The target is a bacterial cupin domain protein. The site combines a pocket lined by β-strands with the loops around it, and the binder is a 66-residue minibinder with two helices and a C-terminal tail.

Target sequence: MPRLIQASARIEAAGEPPKVIDEFIGRVNSGTEALSIAKMISPQGWSEPGQTPEFDEYTVVLRGALHVESREATQIVSAGQAIITSAGEWVRYSTPDGETEYLAVCLPAFSPDTVHRDE

Starting binder: RETELQIARREYIAIFDRRAALNKQGVDPNSPEMQRVKREYQEAMNRWRRAAEAAGDLDSFPPGPH

This is the structural model for those sequences.
């Protein structure tokens, strides 16, 4: 029988307005380790430190635009587009142009132990 | 000497790992043990957020994937 996930694990990150994260599948909601699936809504002007994750990450932008900085360039992922970031790549994410809604799939599942954000 | 922000982040990671372990073990989501861990997870998240705010650096509170 398929397993229904009744609700996401929701996090509101600091800020005004806050970034909202909904993890549907992953370590702290479904107990899934093979991958995690989260939806984010990041406000205009949001950014975070760079990261060098141990996981591959697949991002689909549903609304707005996500800026993805790498060592080589910054790519803008607009609504209807997707980007793949591979384990071991340094990347920095931001939403300078406006509120952005996007899905992130981490393979294997996201963990704060494996994301390796810059200090 | 470890800062308040570093302590809060480390404590969040510890409770994240504890909650993940209970889920992996198949502990009942409605059990007292899981409810306690979910509460502690929210409290650790709130402490980490407040420490970042107090430091004047909200970028120091990046929970979850990007």
């Amino acid at each position: 029988m398929p397993r229904l996930i009744q609700a996401s694990a929701r996090i509101e990150a600091a800020g005004e307005p806050p970034k909202v994260i909904d993890e549907f599948i992953g370590r702290v909601n479904s107990g899934t380790e093979a991958l995690s699936i989260a939806k984010m809504i990041s406000p205009q002007g949001w950014s975070e430190p760079g990261q060098t994750p141990e996981f591959d990450e697949y991002t689909v932008v549903l609304r707005g635009a996500l800026h993805v900085e790498s060592r080589e360039a910054t790519q803008i992922v607009s609504a209807g587009q997707a980007i793949i970031t591979s384990a071991g790549e340094w990347v920095r994410y931001s939403t300078p142009d406006g509120e952005t809604e996007y899905l992130a799939v981490c393979l294997p599942a996201f963990s704060p132990d494996t994301v390796h954000r810059d200090e | 000497r470890e800062t308040e922000l570093q302590i809060a982040r480390r404590e969040y990671i510890a409770i994240f790992d504890r909650r993940a372990a209970l889920n992996k073990q198949g502990v009942d989501p409605n059990s007292p043990e899981m409810q306690r861990v979910k509460r502690e997870y929210q409290e650790a998240m709130n402490r980490w957020r407040r420490a970042a705010e107090a430091a004047g650096d909200l970028d120091s509170f990046p929970p979850g994937p990007h």

All structures and outcomes here are computed predictions, and none has been confirmed by experiment. Each candidate applies swaps to the current lead, initially the starting binder. Residues belong to the binder unless marked as the target's.

## Candidate 1

Q: In helix 1, F16, R19 and A20 cover target R27 and V28, while the tail's H66 hydrogen-bonds to target E57 and T59 in the pocket. Does F16I+R19I+A20D+H66R favour binding or disfavour it?

A: It is predicted to disfavour it heavily, and no reliable binding position emerges. Disturbing helix and tail together may remove both anchors.

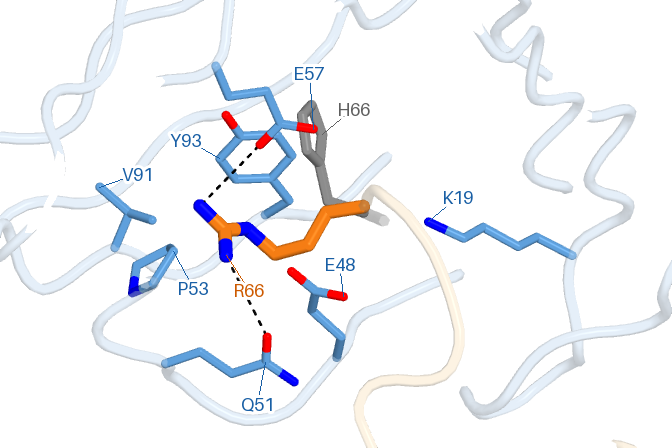
H66R, with the old side chain gray, the new one orange, and target residues including K19, E57 and Y93 blue. The close-ups each come from a single predicted structure, whose polar contacts are dashed; some don't hold up in repeat predictions, and the text doesn't count them.

## Candidate 2

Q: F16 and R19 meet target V28, D59 touches target P49, and F61 lies against target A13 and A14. What would you expect F16M+R19Q+D59E+F61T to do to binding strength?

A: The prediction is much weaker binding, with uncertain placement. Losing both phenylalanine rings plausibly costs nonpolar contact.

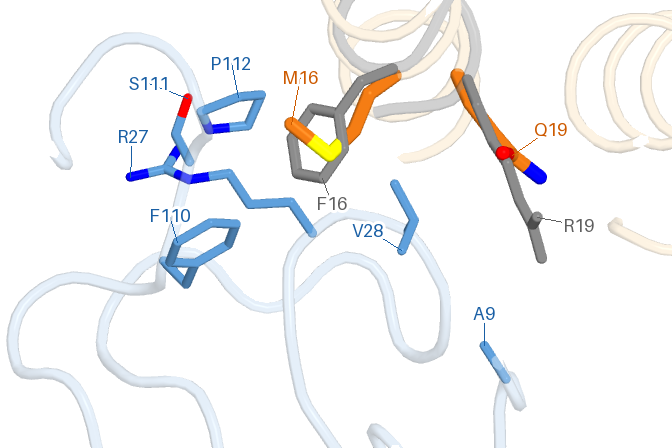
F16M+R19Q laid onto the current lead's pose, near target R27, V28 and F110.

## Candidate 3

Q: A20 touches target R27, N23 hydrogen-bonds to that loop's backbone, K24 forms a salt bridge with target E33, and L58 touches target A14. How does A20M+N23L+K24L+L58I affect recognition?

A: Predicted recognition suffers badly, leaving no dependable complex to inspect. Leucines cannot supply those polar bonds, and methionine may crowd position 20.

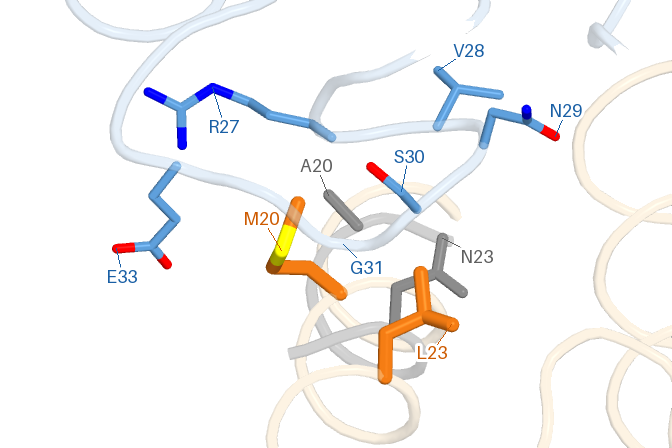
N23L+A20M beside target R27, V28, G31 and E33.

## Candidate 4

Q: F16 nestles between target loop segments R27–V28 and F110–P112, N23 bonds to the first of these, and K24 pairs with target E33. Does F16Q+N23D+K24R help binding or hinder it?

A: It greatly hinders modelled binding, and the arrangement is unresolved. Arginine keeps the charge, but polar glutamine may be a poor substitute for a ring between valine and proline.

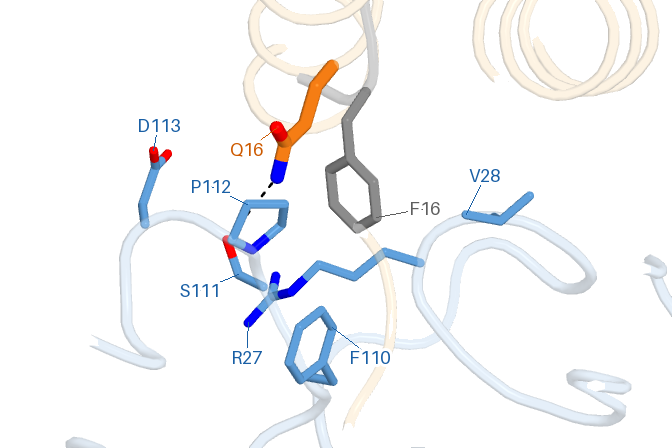
F16Q among target R27, V28, F110 and P112.

## Candidate 5

Q: R49 in helix 2 and F61 contact target A14, which E53 only grazes, and P65 rests on target F110. What, if anything, should R49H+E53D+F61W+P65V do to binding strength?

A: Binding is expected to weaken sharply. Without a trustworthy structure, one guess is that a larger ring and the loss of proline's rigidity misshape the tail.

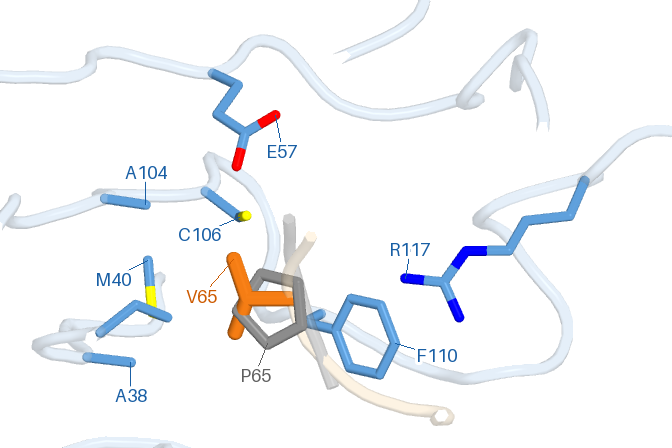
P65V near target M40, F110 and R117.

## Candidate 6

Q: R49 touches target A14, D59 touches target P49, and F61 spans target A13 and A14. Can you work out how R49K+D59T+F61L affects recognition?

A: Recognition is predicted to suffer. K49 merely brushes target E12, while T59 keeps the contact with target P49. L61 gains a backbone hydrogen bond to target R117 but leaves target A13, and M45 loses target I11. Thinner coverage of this strand may outweigh the new contacts.

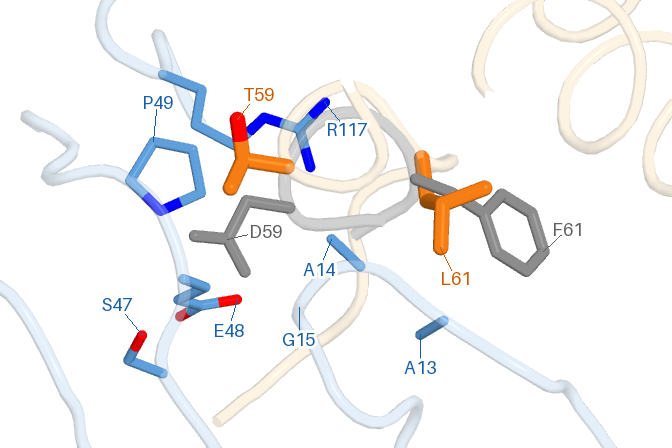
F61L+D59T beside target A13, A14, P49 and R117.

## Candidate 7

Q: F16, R19 and A20 line target R27 and V28, and D17 sits near the similarly negative target D113. Does F16W+D17E+R19Y+A20V favour binding or disfavour it?

A: It strongly disfavours computed binding, and the binder cannot be placed with confidence. Every side chain grows, perhaps crowding this helix face, and glutamate keeps the negative charge.

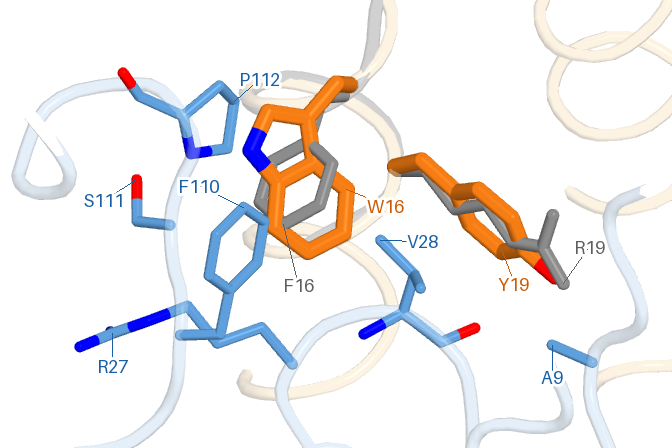
F16W+R19Y laid onto the current lead's pose, near target V28, F110 and P112.

## Candidate 8

Q: I13 touches target P112, R19 bonds to target V28, K24 pairs with target E33, and the G64 backbone bonds to target R117. What do you expect of binding after I13K+R19W+K24W+G64Y?

A: It is predicted to be far weaker, with no settled geometry. The salt bridge is sacrificed, and tyrosine may not fit where glycine lets the tail bend.

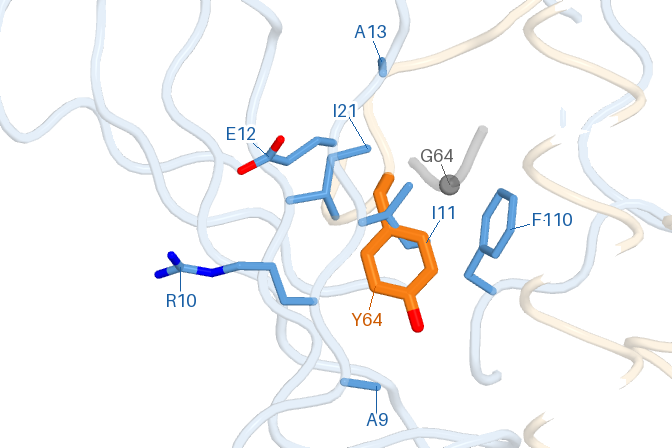
G64Y laid onto the current lead's pose, near target I11, A13 and I21.

## Candidate 9

Q: F16 bridges target V28 and P112, D17 neighbours target D113, and M45 in helix 2 leans on target I11. How well is the target recognised after F16L+D17E+M45F?

A: Far less well, the prediction says, and it offers no credible docking. These swaps preserve nonpolar character and charge, so shape probably matters too.

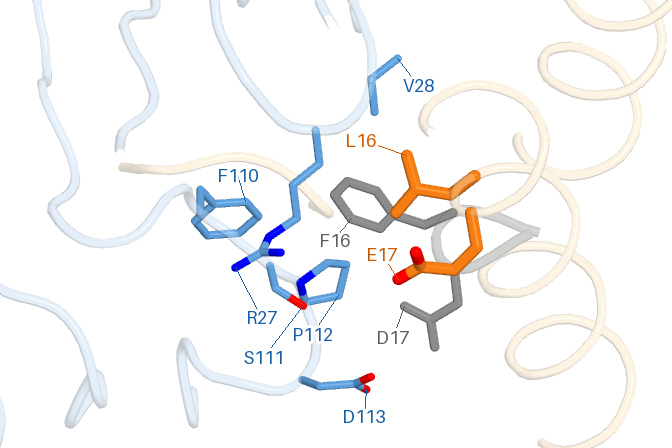
F16L+D17E beside target V28, P112 and D113.

## Candidate 10

Q: F16 and N23 engage target R27 and V28, P62 lies against target R117, and H66 bonds to target E57 and T59. Does F16Y+N23Y+P62Y+H66M help binding or hinder it?

A: Neither, it seems: predicted binding is about the same, and the starting binder remains the current lead. Y16 adds a hydrogen bond to the backbone of target F110, Y23 trades hydrogen bonds for contact with target V28–S30, and Y62 reaches target P49. M66 loses histidine's side-chain bonds but still fills the pocket, keeping backbone bonds to target K19 and Y102. Gains and losses may cancel.

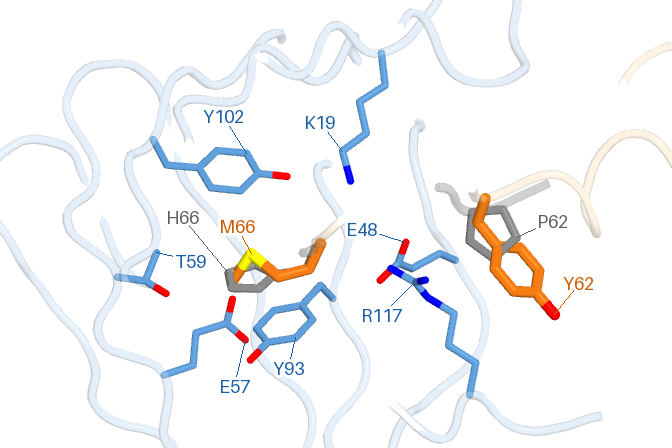
H66M+P62Y with target E57, T59, Y93, Y102 and R117.

## Candidate 11

Q: Y12 touches target P112, D59 touches target P49, and the G64 backbone bonds to target R117. What would Y12E+D59M+G64A do to binding strength?

A: It is expected to weaken it greatly, and the contacts cannot be read reliably. Even a methyl group at 64 might strain the tail, though exchanging the Y12 ring for a charge could also be responsible.

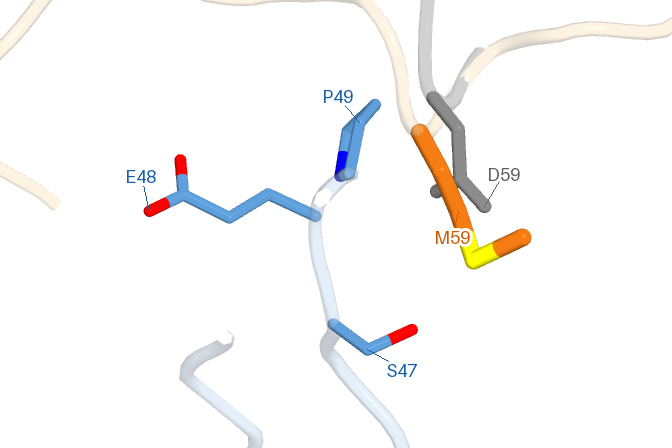
D59M near target S47, E48 and P49.

## Candidate 12

Q: Neither R1 at the N-terminus nor N46 in helix 2 has a lasting target contact, while P62 rests against target R117 and bonds to it through the backbone. How does R1H+N46E+P62Q affect recognition?

A: Predicted recognition improves greatly, and this becomes the current lead. Q62 keeps both interactions with target R117 and also reaches target E48. F61 gains a backbone-to-backbone hydrogen bond with target A14, although R49 and L58 leave that residue. Replacing proline may let the tail settle more closely. H1 and E46 still lack stable contacts, but their contribution cannot be excluded.

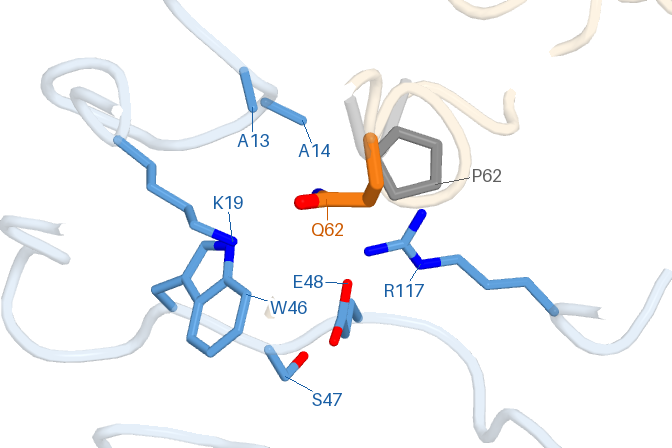
P62Q among target A14, W46, E48 and R117.

## Candidate 13

Q: F16 sits between the target loops, Q62 meets target E48 and R117, P63 covers target I11 and A13, and H66 occupies the pocket. Does F16M+Q62R+P63N+H66N favour binding or disfavour it?

A: It is predicted to disfavour it strongly. M16 loses target R27 and S111, N63 loses target A13, and N66 no longer lies snugly against target T59 and Y102, though it bonds to both. R62 adds target P49 and R9 pairs with target D113, but these gains apparently cannot offset the looser fit.

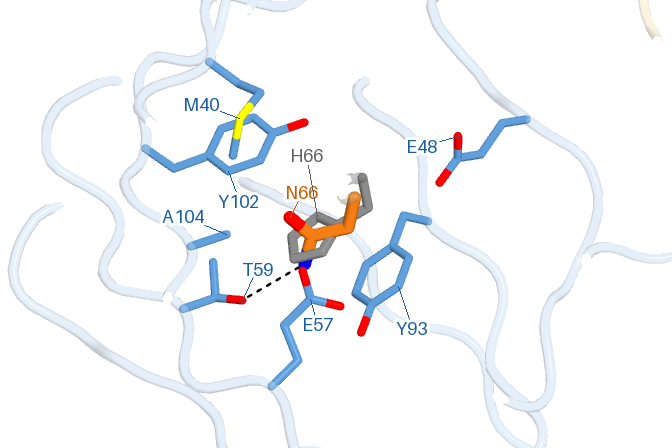
H66N among target E57, T59, Y93 and Y102.

## Candidate 14

Q: Q6 skims target E119, R19 bonds to target V28, P63 touches target I11 and A13, and H66 sits against target Y93 and Y102. What should Q6F+R19L+P63T+H66Y do to binding strength?

A: Computed binding weakens severely, with no convincing position for the binder. Tyrosine may be too large for the pocket, although the other swaps could share the blame.

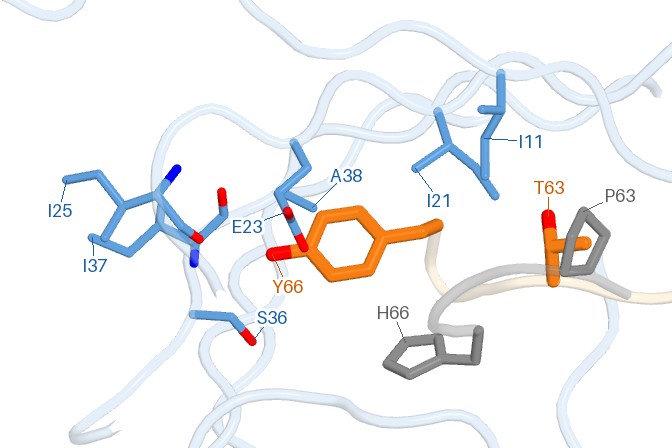
H66Y+P63T laid onto the current lead's pose, near target I11, I21 and A38.

## Candidate 15

Q: F16 contacts target R27, V28, S111 and P112, Q62 meets target E48 and R117, and H66 bonds to target T59. What is the effect of F16M+Q62E+H66Q on recognition?

A: Modelled recognition suffers greatly. M16 again keeps only target V28 and P112. E62 forms a salt bridge with target R117 but brings its charge close to target E48. Q66 bonds to target E57 and T59 yet fits less closely against the latter. Extra polar bonds seem a poor return for lost packing and possible repulsion.

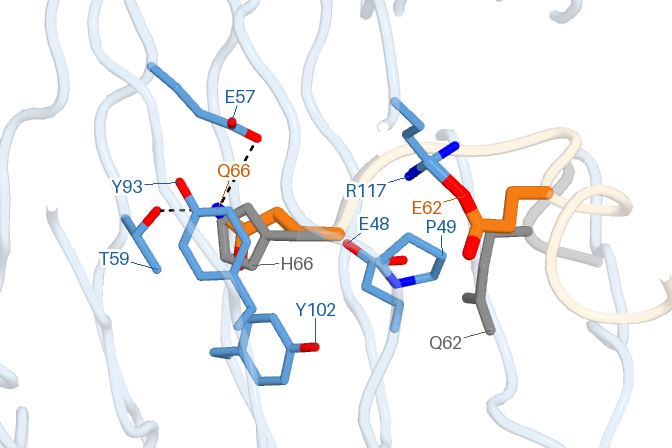
H66Q+Q62E with target E48, E57, T59 and R117.

## Candidate 16

Q: I15 makes no consistent target contact, F16 lies between the target loops, R19 bonds to the backbone of target V28, and N23 to that of target R27 and V28. Does I15A+F16Y+R19F+N23I help binding or hinder it?

A: It helps predicted binding, and all these swaps pass into the current lead. Y16 keeps the ring's contacts and bonds to the backbone of target F110, as in candidate 10. F19 and I23 give up hydrogen bonds and press against target V28, while A15 stays out of contact. Elsewhere, Q6 bonds to target E119, and D17 no longer sits close to target D113. The added hydroxyl and a nonpolar cover for valine may both help, but neither is tested alone.

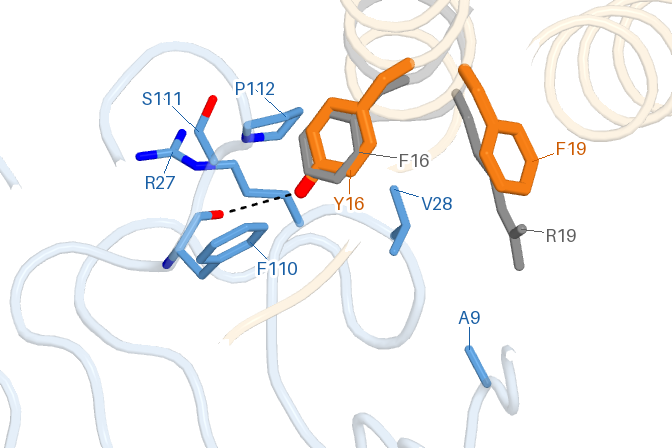
F16Y+R19F beside target R27, V28, F110 and P112.

## Candidate 17

Q: Y16 fills the gap between the target loops, A20 touches target R27, and the G64 backbone bonds to target R117. What do you expect Y16E+A20D+G64F to do to binding strength?

A: The prediction is far weaker binding, with no well-defined complex. Glutamate probably cannot replace the ring's broad surface, and phenylalanine may obstruct the tail.

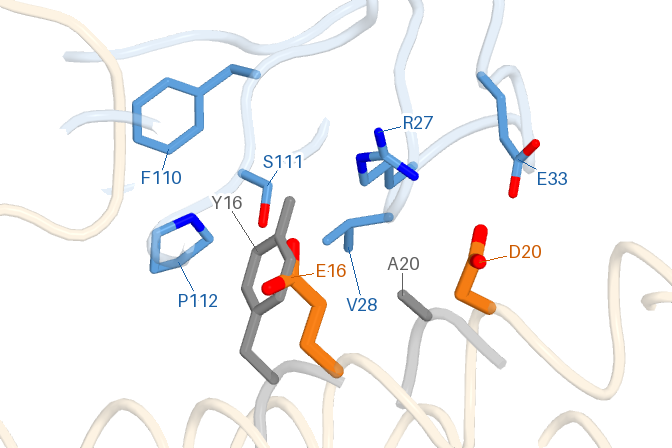
Y16E+A20D near target R27, V28, E33 and F110.

## What the target wants

The best design is candidate 16, which carries R1H+I15A+F16Y+R19F+N23I+N46E+P62Q. It is predicted to bind far better than the starting binder, with a confidently modelled interface.

Final binder: HETELQIARREYIAAYDRFAALIKQGVDPNSPEMQRVKREYQEAMERWRRAAEAAGDLDSFQPGPH

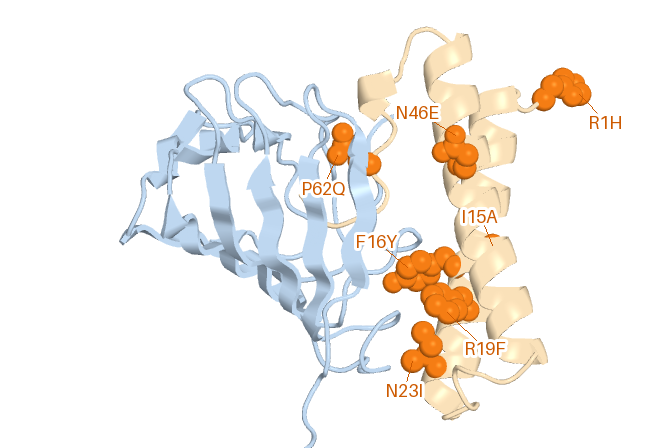
The whole final complex, with the target pale blue, the binder pale orange and side chains that differ from the start as orange spheres.

The predictions favour a grip shared by helix 1 and the tail, though swaps always came in groups, so each preference is an inference. On the helix, they favour a six-membered aromatic ring at 16, particularly tyrosine, which can bond to the backbone of target F110. Nonpolar F19 and I23 suit target V28, although other nonpolar residues at these positions appear in poor candidates. Small A20 fits against target R27, and K24 pairs with target E33.

In the tail, they favour F61 along target A13 and A14, neutral, polar Q62 between the opposite charges of target E48 and R117, and an intact P63–G64–P65 leading into the pocket. Histidine at 66 offers both close fit and hydrogen bonding there, and methionine may be tolerated.

The changes to avoid, going by these predictions, are a non-aromatic residue or tryptophan at 16, enlargement of A20 or G64, replacement of F61, a charge at 62, and bulky or amide side chains at 66.